# Mutating a nanobody against tRNA-specific adenosine deaminase

Target, tRNA-specific adenosine deaminase from Pseudomonadota: MARRMTVADDDLLLLRETIRIASEAREAGNHPFGALLASADGSVLLTSGNTYLEDRGTGHAELNVARAAARAYEPEFLATCTLYTSVEPCSMCAGSVYWAGIGRLVYGMPEARLGELTGSNPENLTMSLPCRQVLAAGQRQVKVEGPFPELEDEIAEAHKGFW

Starting nanobody: AVQLQASGGGFVQPGGSLRLSCAASGFTYRIYIMGWFRQAPGKEREFVSAINSILGRTYYADSVKGRFTISRDNSKNTVYLQMNSLRAEDTATYYCAALEGRDVESESSLYWGQGTQVTVSS

In silico complex, binder last:
């Protein structure tokens, strides 16, 4: 009998899809970040990469997905959904997940490692406010999973030579 | 535009087997789910089976569980439906369906093939 995959196995596969989205964003000249929204059964509902070329500093993958999700789906449904993102979201993006009503956030690579890759590049001057701290300040709970160390090198590869 | 080419239908006696295939082309975004629906004359289209291309998770209507097996080849964006132990009530037009991923700039949706006829009769 075939065993069903666990929630942790699903998270790894969906995070790998965000890595592919990040690479596509880079190929288009945007920053190498990817995000997606998935239903509770793992069906991909929405995707976005970074859109810096069009939207500049607010063109974050997570924000793009969360804003589109809020327009497309009811909050009760979104409470059962997960947003997957390749890199730990900044405070802006964490806030967007919260206000969209998305119930779960999963990220691959920690922001601290991103900071090592980007240095002082003016297009990504990172903030030092962890997404868990932002989400813990809210009246509604958002479950957070991450980082996933086994994916960090794969995620970092999309950033190699970019910054 | 997404195009779905379904094949493998035909005439078979009860208890027999058929294998359907459906290849997707012309997509702009990723295809995240592919599957099969069927419609018998005078009846509404009903779900048969689907597969999630990322997770490999499979779904089956109760009426076909244990008799039908869906599988995929992601490198060719093709799905297969192995139909065993066919019954007269499986007679229908079988439609391949694909859900192209929605990016935040567009509303991509479910695409349908032309259908392939499966007839199970003694």
């Amino acid at each position: 009998m075939a065993r069903r995959m666990t929630v942790a196995d699903d998270d790894l596969l969906l995070l790998r899809e965000t890595i592919r989205i990040a690479s596509e964003a880079r190929e288009a000249g945007n920053h190498p970040f990817g995000a997606l929204l998935a239903s509770a059964d793992g069906s991909v509902l929405l995707t976005s990469g970074n859109t810096y070329l069009e939207d500049r500093g607010t063109g974050h993958a997570e924000l793009n997905v969360a804003r589109a999700a809020a327009r497309a789906y009811e909050p009760e449904f979104l409470a059962t959904c997960t947003l997957y993102t390749s890199v730990e979201p900044c405070s802006m993006c964490a806030g967007s997940v919260y206000w969209a009503g998305i119930g779960r956030l999963v990220y691959g690579m920690p922001e601290a490692r991103l900071g090592e890759l980007t240095g002082s590049n003016p297009e990504n001057l990172t903030m030092s406010l962890p997404c868990r701290q932002v989400l813990a300040a809210g009246q509604r709970q958002v479950k957070v999973e991450g980082p996933f160390p086994e994916l960090e090198d794969e995620i970092a590869e999309a950033h190699k030579g970019f910054w | 535009a997404v195009q779905l080419q379904a094949s493998g239908g035909g005439f078979v006696q009860p208890g027999g087997s058929l294998r359907l295939s459906c290849a997707a082309s012309g997509f702009t975004y990723r295809i995240y789910i592919m599957g099969w629906f069927r419609q018998a004359p005078g009846k509404e289209r009903e779900f048969v089976s689907a597969i999630n291309s990322i997770l490999g998770r499979t779904y089956y209507a109760d009426s076909v569980k244990g008799r039908f097996t869906i599988s995929r080849d992601n490198s060719k964006n093709t799905v297969y439906l192995q139909m065993n132990s066919l019954r007269a009530e499986d007679t229908a037009t079988y439609y391949c369906a694909a859900l192209e991923g929605r990016d935040v700039e567009s509303e991509s949706s479910l695409y349908w093939g032309q259908g392939t006829q499966v007839t199970v009769s003694s």

The site combined a target helix, bearing Asp10, Leu13, Leu14, Glu17 and Arg20, with a strand running from Gly42 to Ser48. The binder's CDR1 and CDR2 loops straddled both, while CDR3 paired with the strand's backbone and reached a second helix around Asn64.

All structures and binding outcomes here were predicted, not measured. Residues are numbered sequentially along each chain, not by an antibody scheme. Each design was built on and compared with the best so far, called the reference.

## Design 1: Tyr32Trp

Tyr32Trp in CDR1 was strongly disfavored by the calculation. The tyrosine had hydrogen-bonded to target Glu17 and nestled against Val44 and Thr47; with tryptophan, the binder could not be placed reliably. The larger ring, which lacks the hydroxyl, may have fitted poorly between helix and strand.

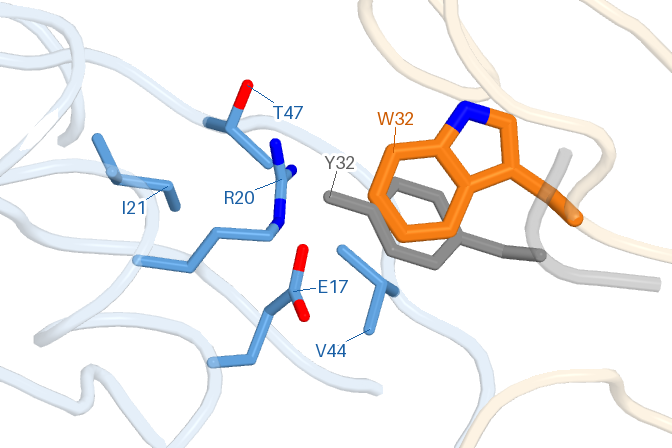
Tyr32Trp near target Glu17, Val44 and Thr47, with the old side chain gray, the new one orange and target residues blue. Throughout, dashed lines are the polar contacts of just the one model drawn; the description keeps to bonds found in a majority of the models.

## Design 2: Arg30Trp

Arg30Trp, also in CDR1, was predicted to diminish binding sharply. Arginine had formed a salt bridge with target Glu17 while lying against the like-charged Arg20. No dependable complex emerged with tryptophan, suggesting that the bridge mattered more than any relief from repulsion.

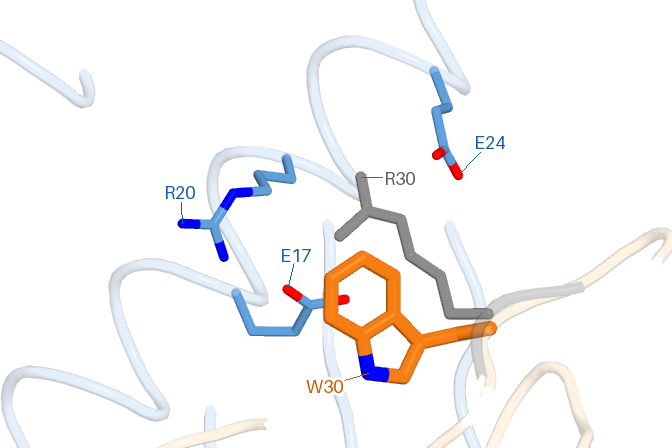
Arg30Trp laid onto the reference pose, beside target Glu17, Arg20 and Glu24.

## Design 3: Arg30Gly, Arg102Gly, Val104Ile

Combining Arg30Gly with Arg102Gly and Val104Ile in CDR3 was far inferior by the score. Binder residues 102 and 104 had both made backbone hydrogen bonds with target Thr47, and the valine had touched Ser48, Asn64, Val65 and Ala68. The variant's placement was uncertain. Removing the Glu17 salt bridge was a plausible cause, but the mutations' effects could not be separated.

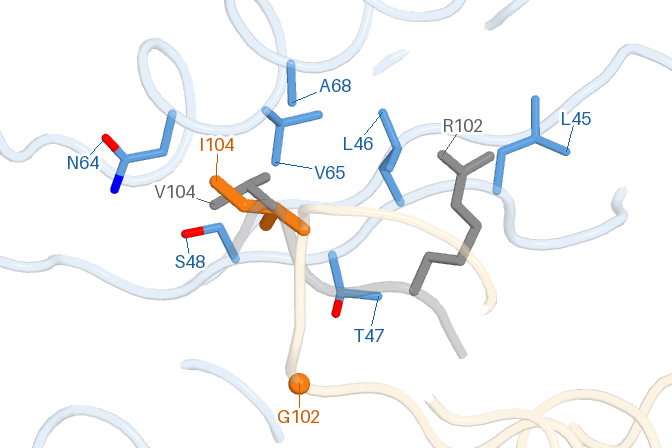
Val104Ile and Arg102Gly near target Thr47, Ser48, Asn64 and Ala68.

## Design 4: Arg30Lys, Arg57Gly, Asp103Arg

Arg30Lys, Arg57Gly and Asp103Arg together were predicted to be very harmful, and yielded no trustworthy pose. In CDR2, Arg57 had paired with target Asp10 and hydrogen-bonded to the Asp41 backbone, whereas Asp103 in CDR3 had only grazed Leu46 and Thr47. Lysine preserved the charge at position 30, but glycine could not replace the Arg57 side chain, which may have contributed.

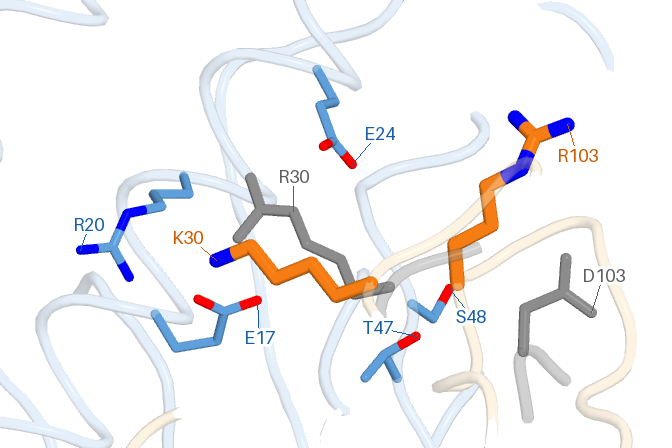
Arg30Lys and Asp103Arg overlaid on the reference pose, with target Glu17, Arg20, Thr47 and Ser48.

## Design 5: Glu105Arg

Glu105Arg in CDR3 was predicted to boost binding, and this design became the reference. Neither side chain held a steady contact with the target, although neighboring Val104 gained packing against target Leu46. A positive charge may have suited this acidic target, but the contacts did not establish that.

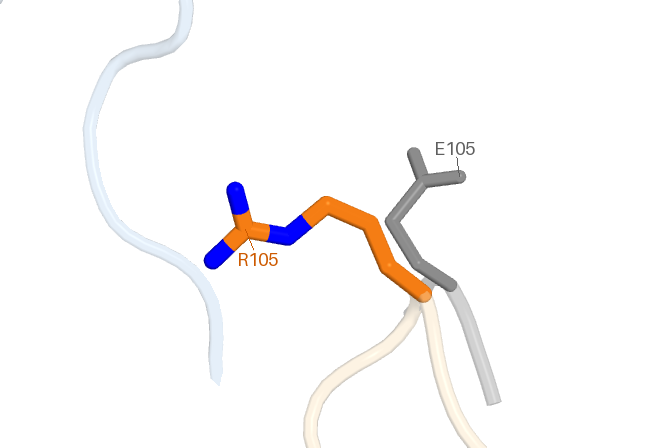
Glu105Arg, with no target residue near enough to draw.

## Design 6: Tyr32Ser

Tyr32Ser was heavily disfavored by the calculation, leaving no convincing complex. Serine kept a hydroxyl but was probably too short to reach target Glu17 or fill the space by Val44 and Thr47. Together with the tryptophan result, this suggested a need for tyrosine's particular size and reach.

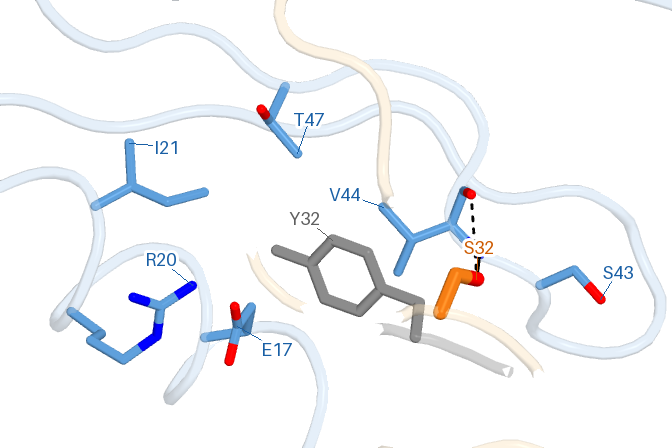
Tyr32Ser among target Glu17, Ile21, Val44 and Thr47.

## Design 7: Thr28Phe, Leu99Gly, Arg102Gly

The design carrying Thr28Phe, Leu99Gly and Arg102Gly was inferior by the score. Positions 28 in CDR1 and 99 in CDR3 had no stable target contact before or after. Arg102 had lain against target Leu46 and bonded to the Thr47 backbone; glycine bonded to the Val44 and Leu45 backbones instead. Binder Val104 lost its Thr47 bond and its packing against Leu46 and Ser48. This altered strand pairing apparently outweighed a new salt bridge from binder Arg30 to target Glu24.

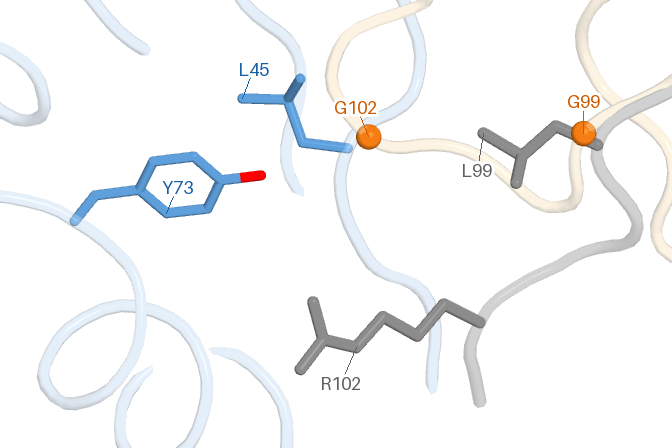
Arg102Gly and Leu99Gly near target Leu45 and Tyr73, with the old binder laid onto the new pose.

## Design 8: Val104Tyr

Val104Tyr was predicted to be harmless but offered no gain, so valine stayed. Tyrosine retained the backbone bond to target Thr47 and contact with Ser48 and Asn64, exchanging Leu46, Val65 and Ala68 for Thr51. The position seemed to tolerate different packing while its backbone remained paired.

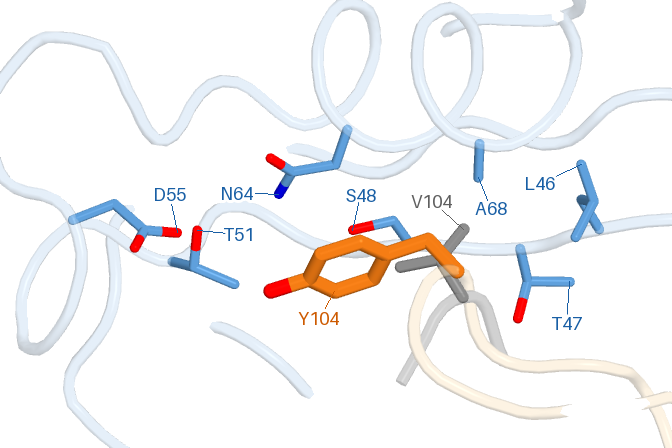
Val104Tyr beside target Thr47, Ser48, Thr51 and Asn64.

## Design 9: Tyr29Ser, Ser53Thr, Arg102Gly

Tyr29Ser, Ser53Thr and Arg102Gly were jointly favored by the calculation, and joined Arg105 in the new reference. Positions 29 in CDR1 and 53 in CDR2 made no lasting target contact in either form. Gly102 gave up packing against target Leu46 but, unlike in design 7, kept the backbone bond to Thr47. The contacts did not explain the gain, and no single mutation could be credited.

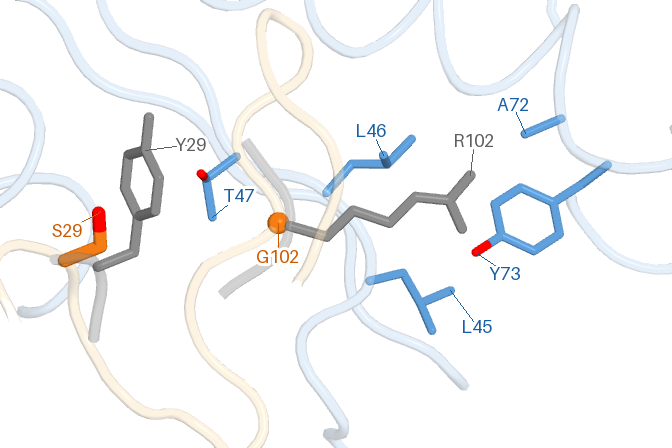
Arg102Gly and Tyr29Ser, with target Leu45, Leu46, Thr47 and Tyr73.

## Design 10: Arg30Tyr

Arg30Tyr was predicted to diminish binding. Tyrosine still rested against target Arg20 but lost the salt bridge and packing with Glu17. Binder Tyr32 gained a hydrogen bond to target Arg20, and binder Arg105 a contact with Thr51, apparently too little to replace the charge pair.

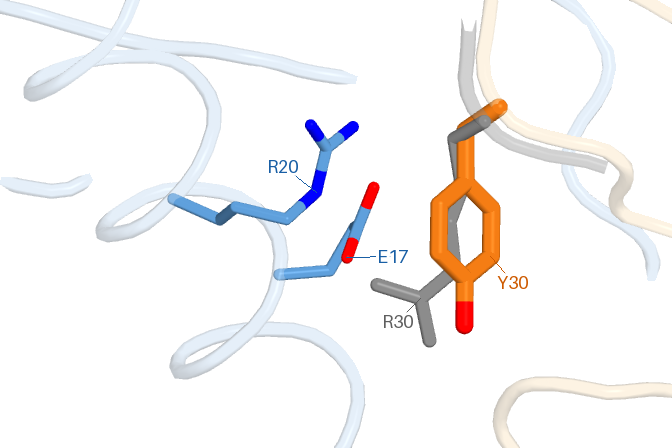
Arg30Tyr next to target Glu17 and Arg20.

## Design 11: Val104His

By the score, Val104His was far inferior. Valine had packed against target Leu46, Ser48, Asn64 and Ala68 and bonded to Thr47; histidine merely brushed Thr47. The binder shifted, losing hydrogen bonds from its Tyr59 to target Asp41 and from its Asp103 to Thr47. Since the larger tyrosine had been tolerated, histidine's polarity or geometry seemed a likelier cause than bulk.

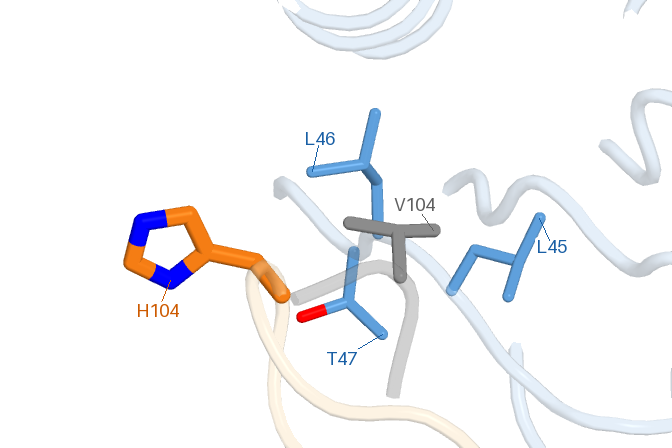
Val104His near target Leu45, Leu46 and Thr47, with the old binder superposed on the new pose.

## Design 12: Ile33Ala, Leu99Ser, Ser106Ala

Ile33Ala in CDR1, with Leu99Ser and Ser106Ala in CDR3, was about level by the score and was not kept. None of these positions steadily engaged the target, before or after. Elsewhere, binder Gly102 switched its backbone bond from target Thr47 to Val44, Asp103 lost its Thr47 bond, and Tyr59 now leaned on target Asp41 and bonded to its backbone. These exchanges appeared to balance out.

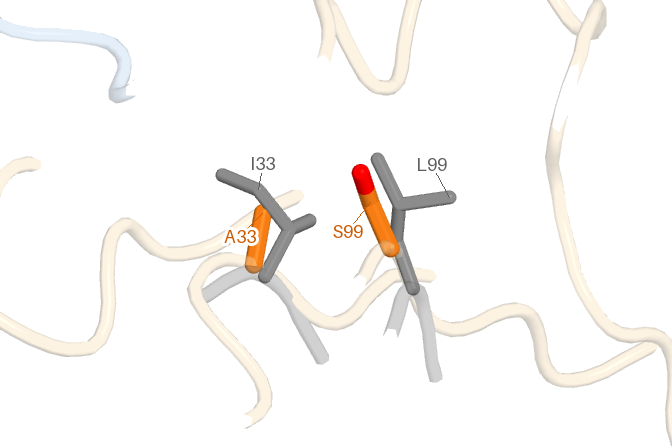
Ile33Ala and Leu99Ser, with no target residue within drawing range.

## Design 13: Glu107Gln

Glu107Gln in CDR3 was predicted to be neutral, and the reference stood. Neither residue made persistent contact with the target, so removing a negative charge here seemed to matter little.

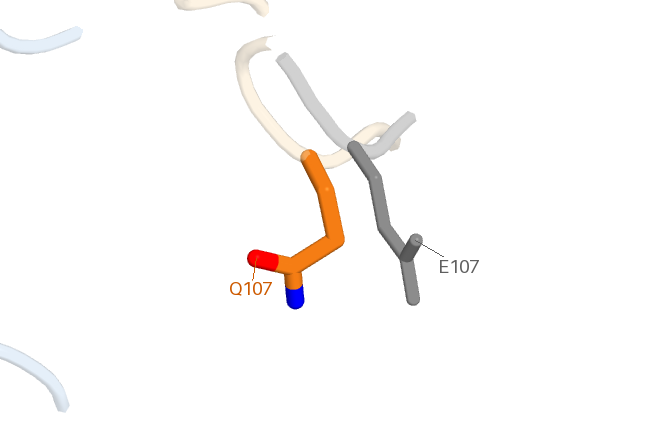
Glu107Gln, with no target residue close enough to show.

## Design 14: Ser29Tyr, Gly102Glu, Arg105Glu

The set of Ser29Tyr, Gly102Glu and Arg105Glu was strongly disfavored by the calculation and gave no reliable binding mode. In the reference, Ser29 lacked a steady contact, Gly102 bonded to target Thr47, and Arg105 by now formed a salt bridge with target Glu54. Restoring glutamate at 105 could have turned that attraction into repulsion, though the other mutations may have shared responsibility.

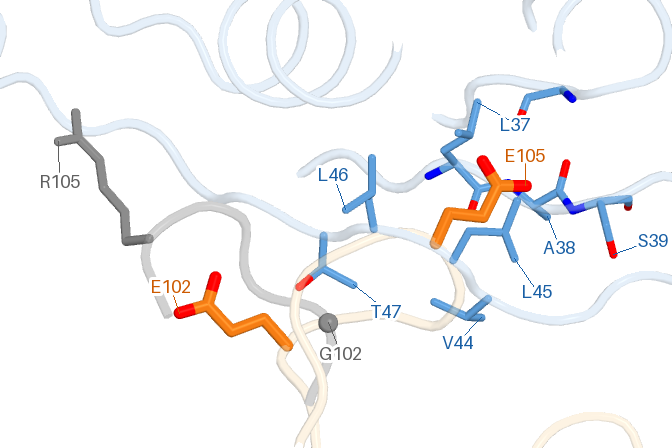
Gly102Glu and Arg105Glu laid onto the reference pose, with target Val44, Leu45, Leu46 and Thr47.

## Design 15: Leu55Pro, Tyr59Arg, Gly102Glu

Leu55Pro and Tyr59Arg in CDR2, along with Gly102Glu, were predicted to diminish binding greatly. Leu55 had covered target Asp10, Leu13, Leu14 and Gly42, and Tyr59 had hydrogen-bonded to Asp41. The variant could not be positioned with confidence. Proline may have reduced hydrophobic packing or distorted the loop, but glutamate at the strand-pairing position 102, shared with design 14, was also suspect.

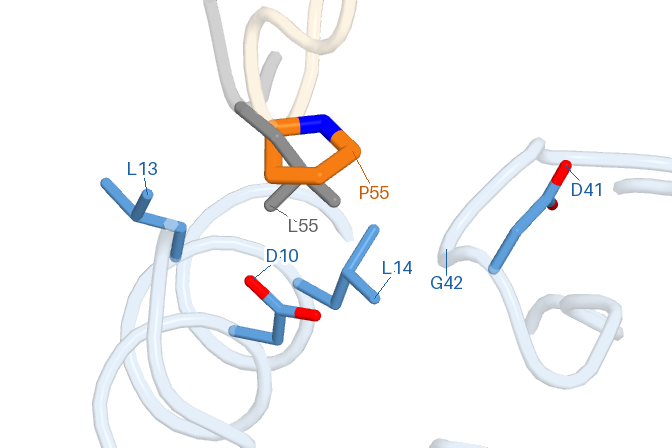
Leu55Pro beside target Asp10, Leu13, Leu14, Asp41 and Gly42.

## The final design

Design 9 was the best overall, carrying Tyr29Ser, Ser53Thr, Arg102Gly and Glu105Arg. It was far superior to the start by the score, and its interface was predicted with moderate confidence.

Final sequence: AVQLQASGGGFVQPGGSLRLSCAASGFTSRIYIMGWFRQAPGKEREFVSAINTILGRTYYADSVKGRFTISRDNSKNTVYLQMNSLRAEDTATYYCAALEGGDVRSESSLYWGQGTQVTVSS

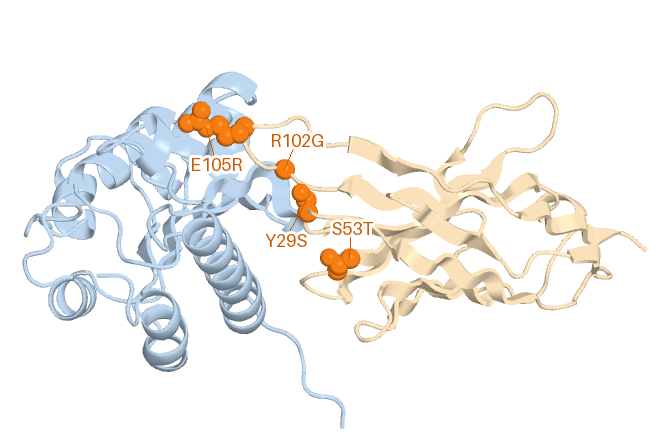
The final complex, with the target pale blue, the binder pale orange and side chains that differ from the start as orange spheres.

## What this target wants from a binder

At target Glu17, the predictions favored a salt bridge from binder Arg30 and a hydrogen bond with aromatic packing from Tyr32. In CDR2, the favored model set hydrophobic Ile54 and Leu55 against target Leu13 and Leu14, with Asn52, Arg57 and Tyr59 supplying polar partners for Gly42, Asp10 and Asp41. None of these CDR2 residues was tested alone.

Along the target strand, the predictions favored CDR3 backbone pairing with Thr47, supported by valine or tyrosine at 104. Glycine at 102 belonged to the best design, though its own effect was never isolated. Arginine was preferred to glutamate at 105, where it ultimately reached target Glu54.

The predictions argued against aromatic residues at binder position 30, tryptophan or serine at 32, and histidine at 104. Combinations that removed CDR2 contact residues or placed glutamate at 102 were also disfavored.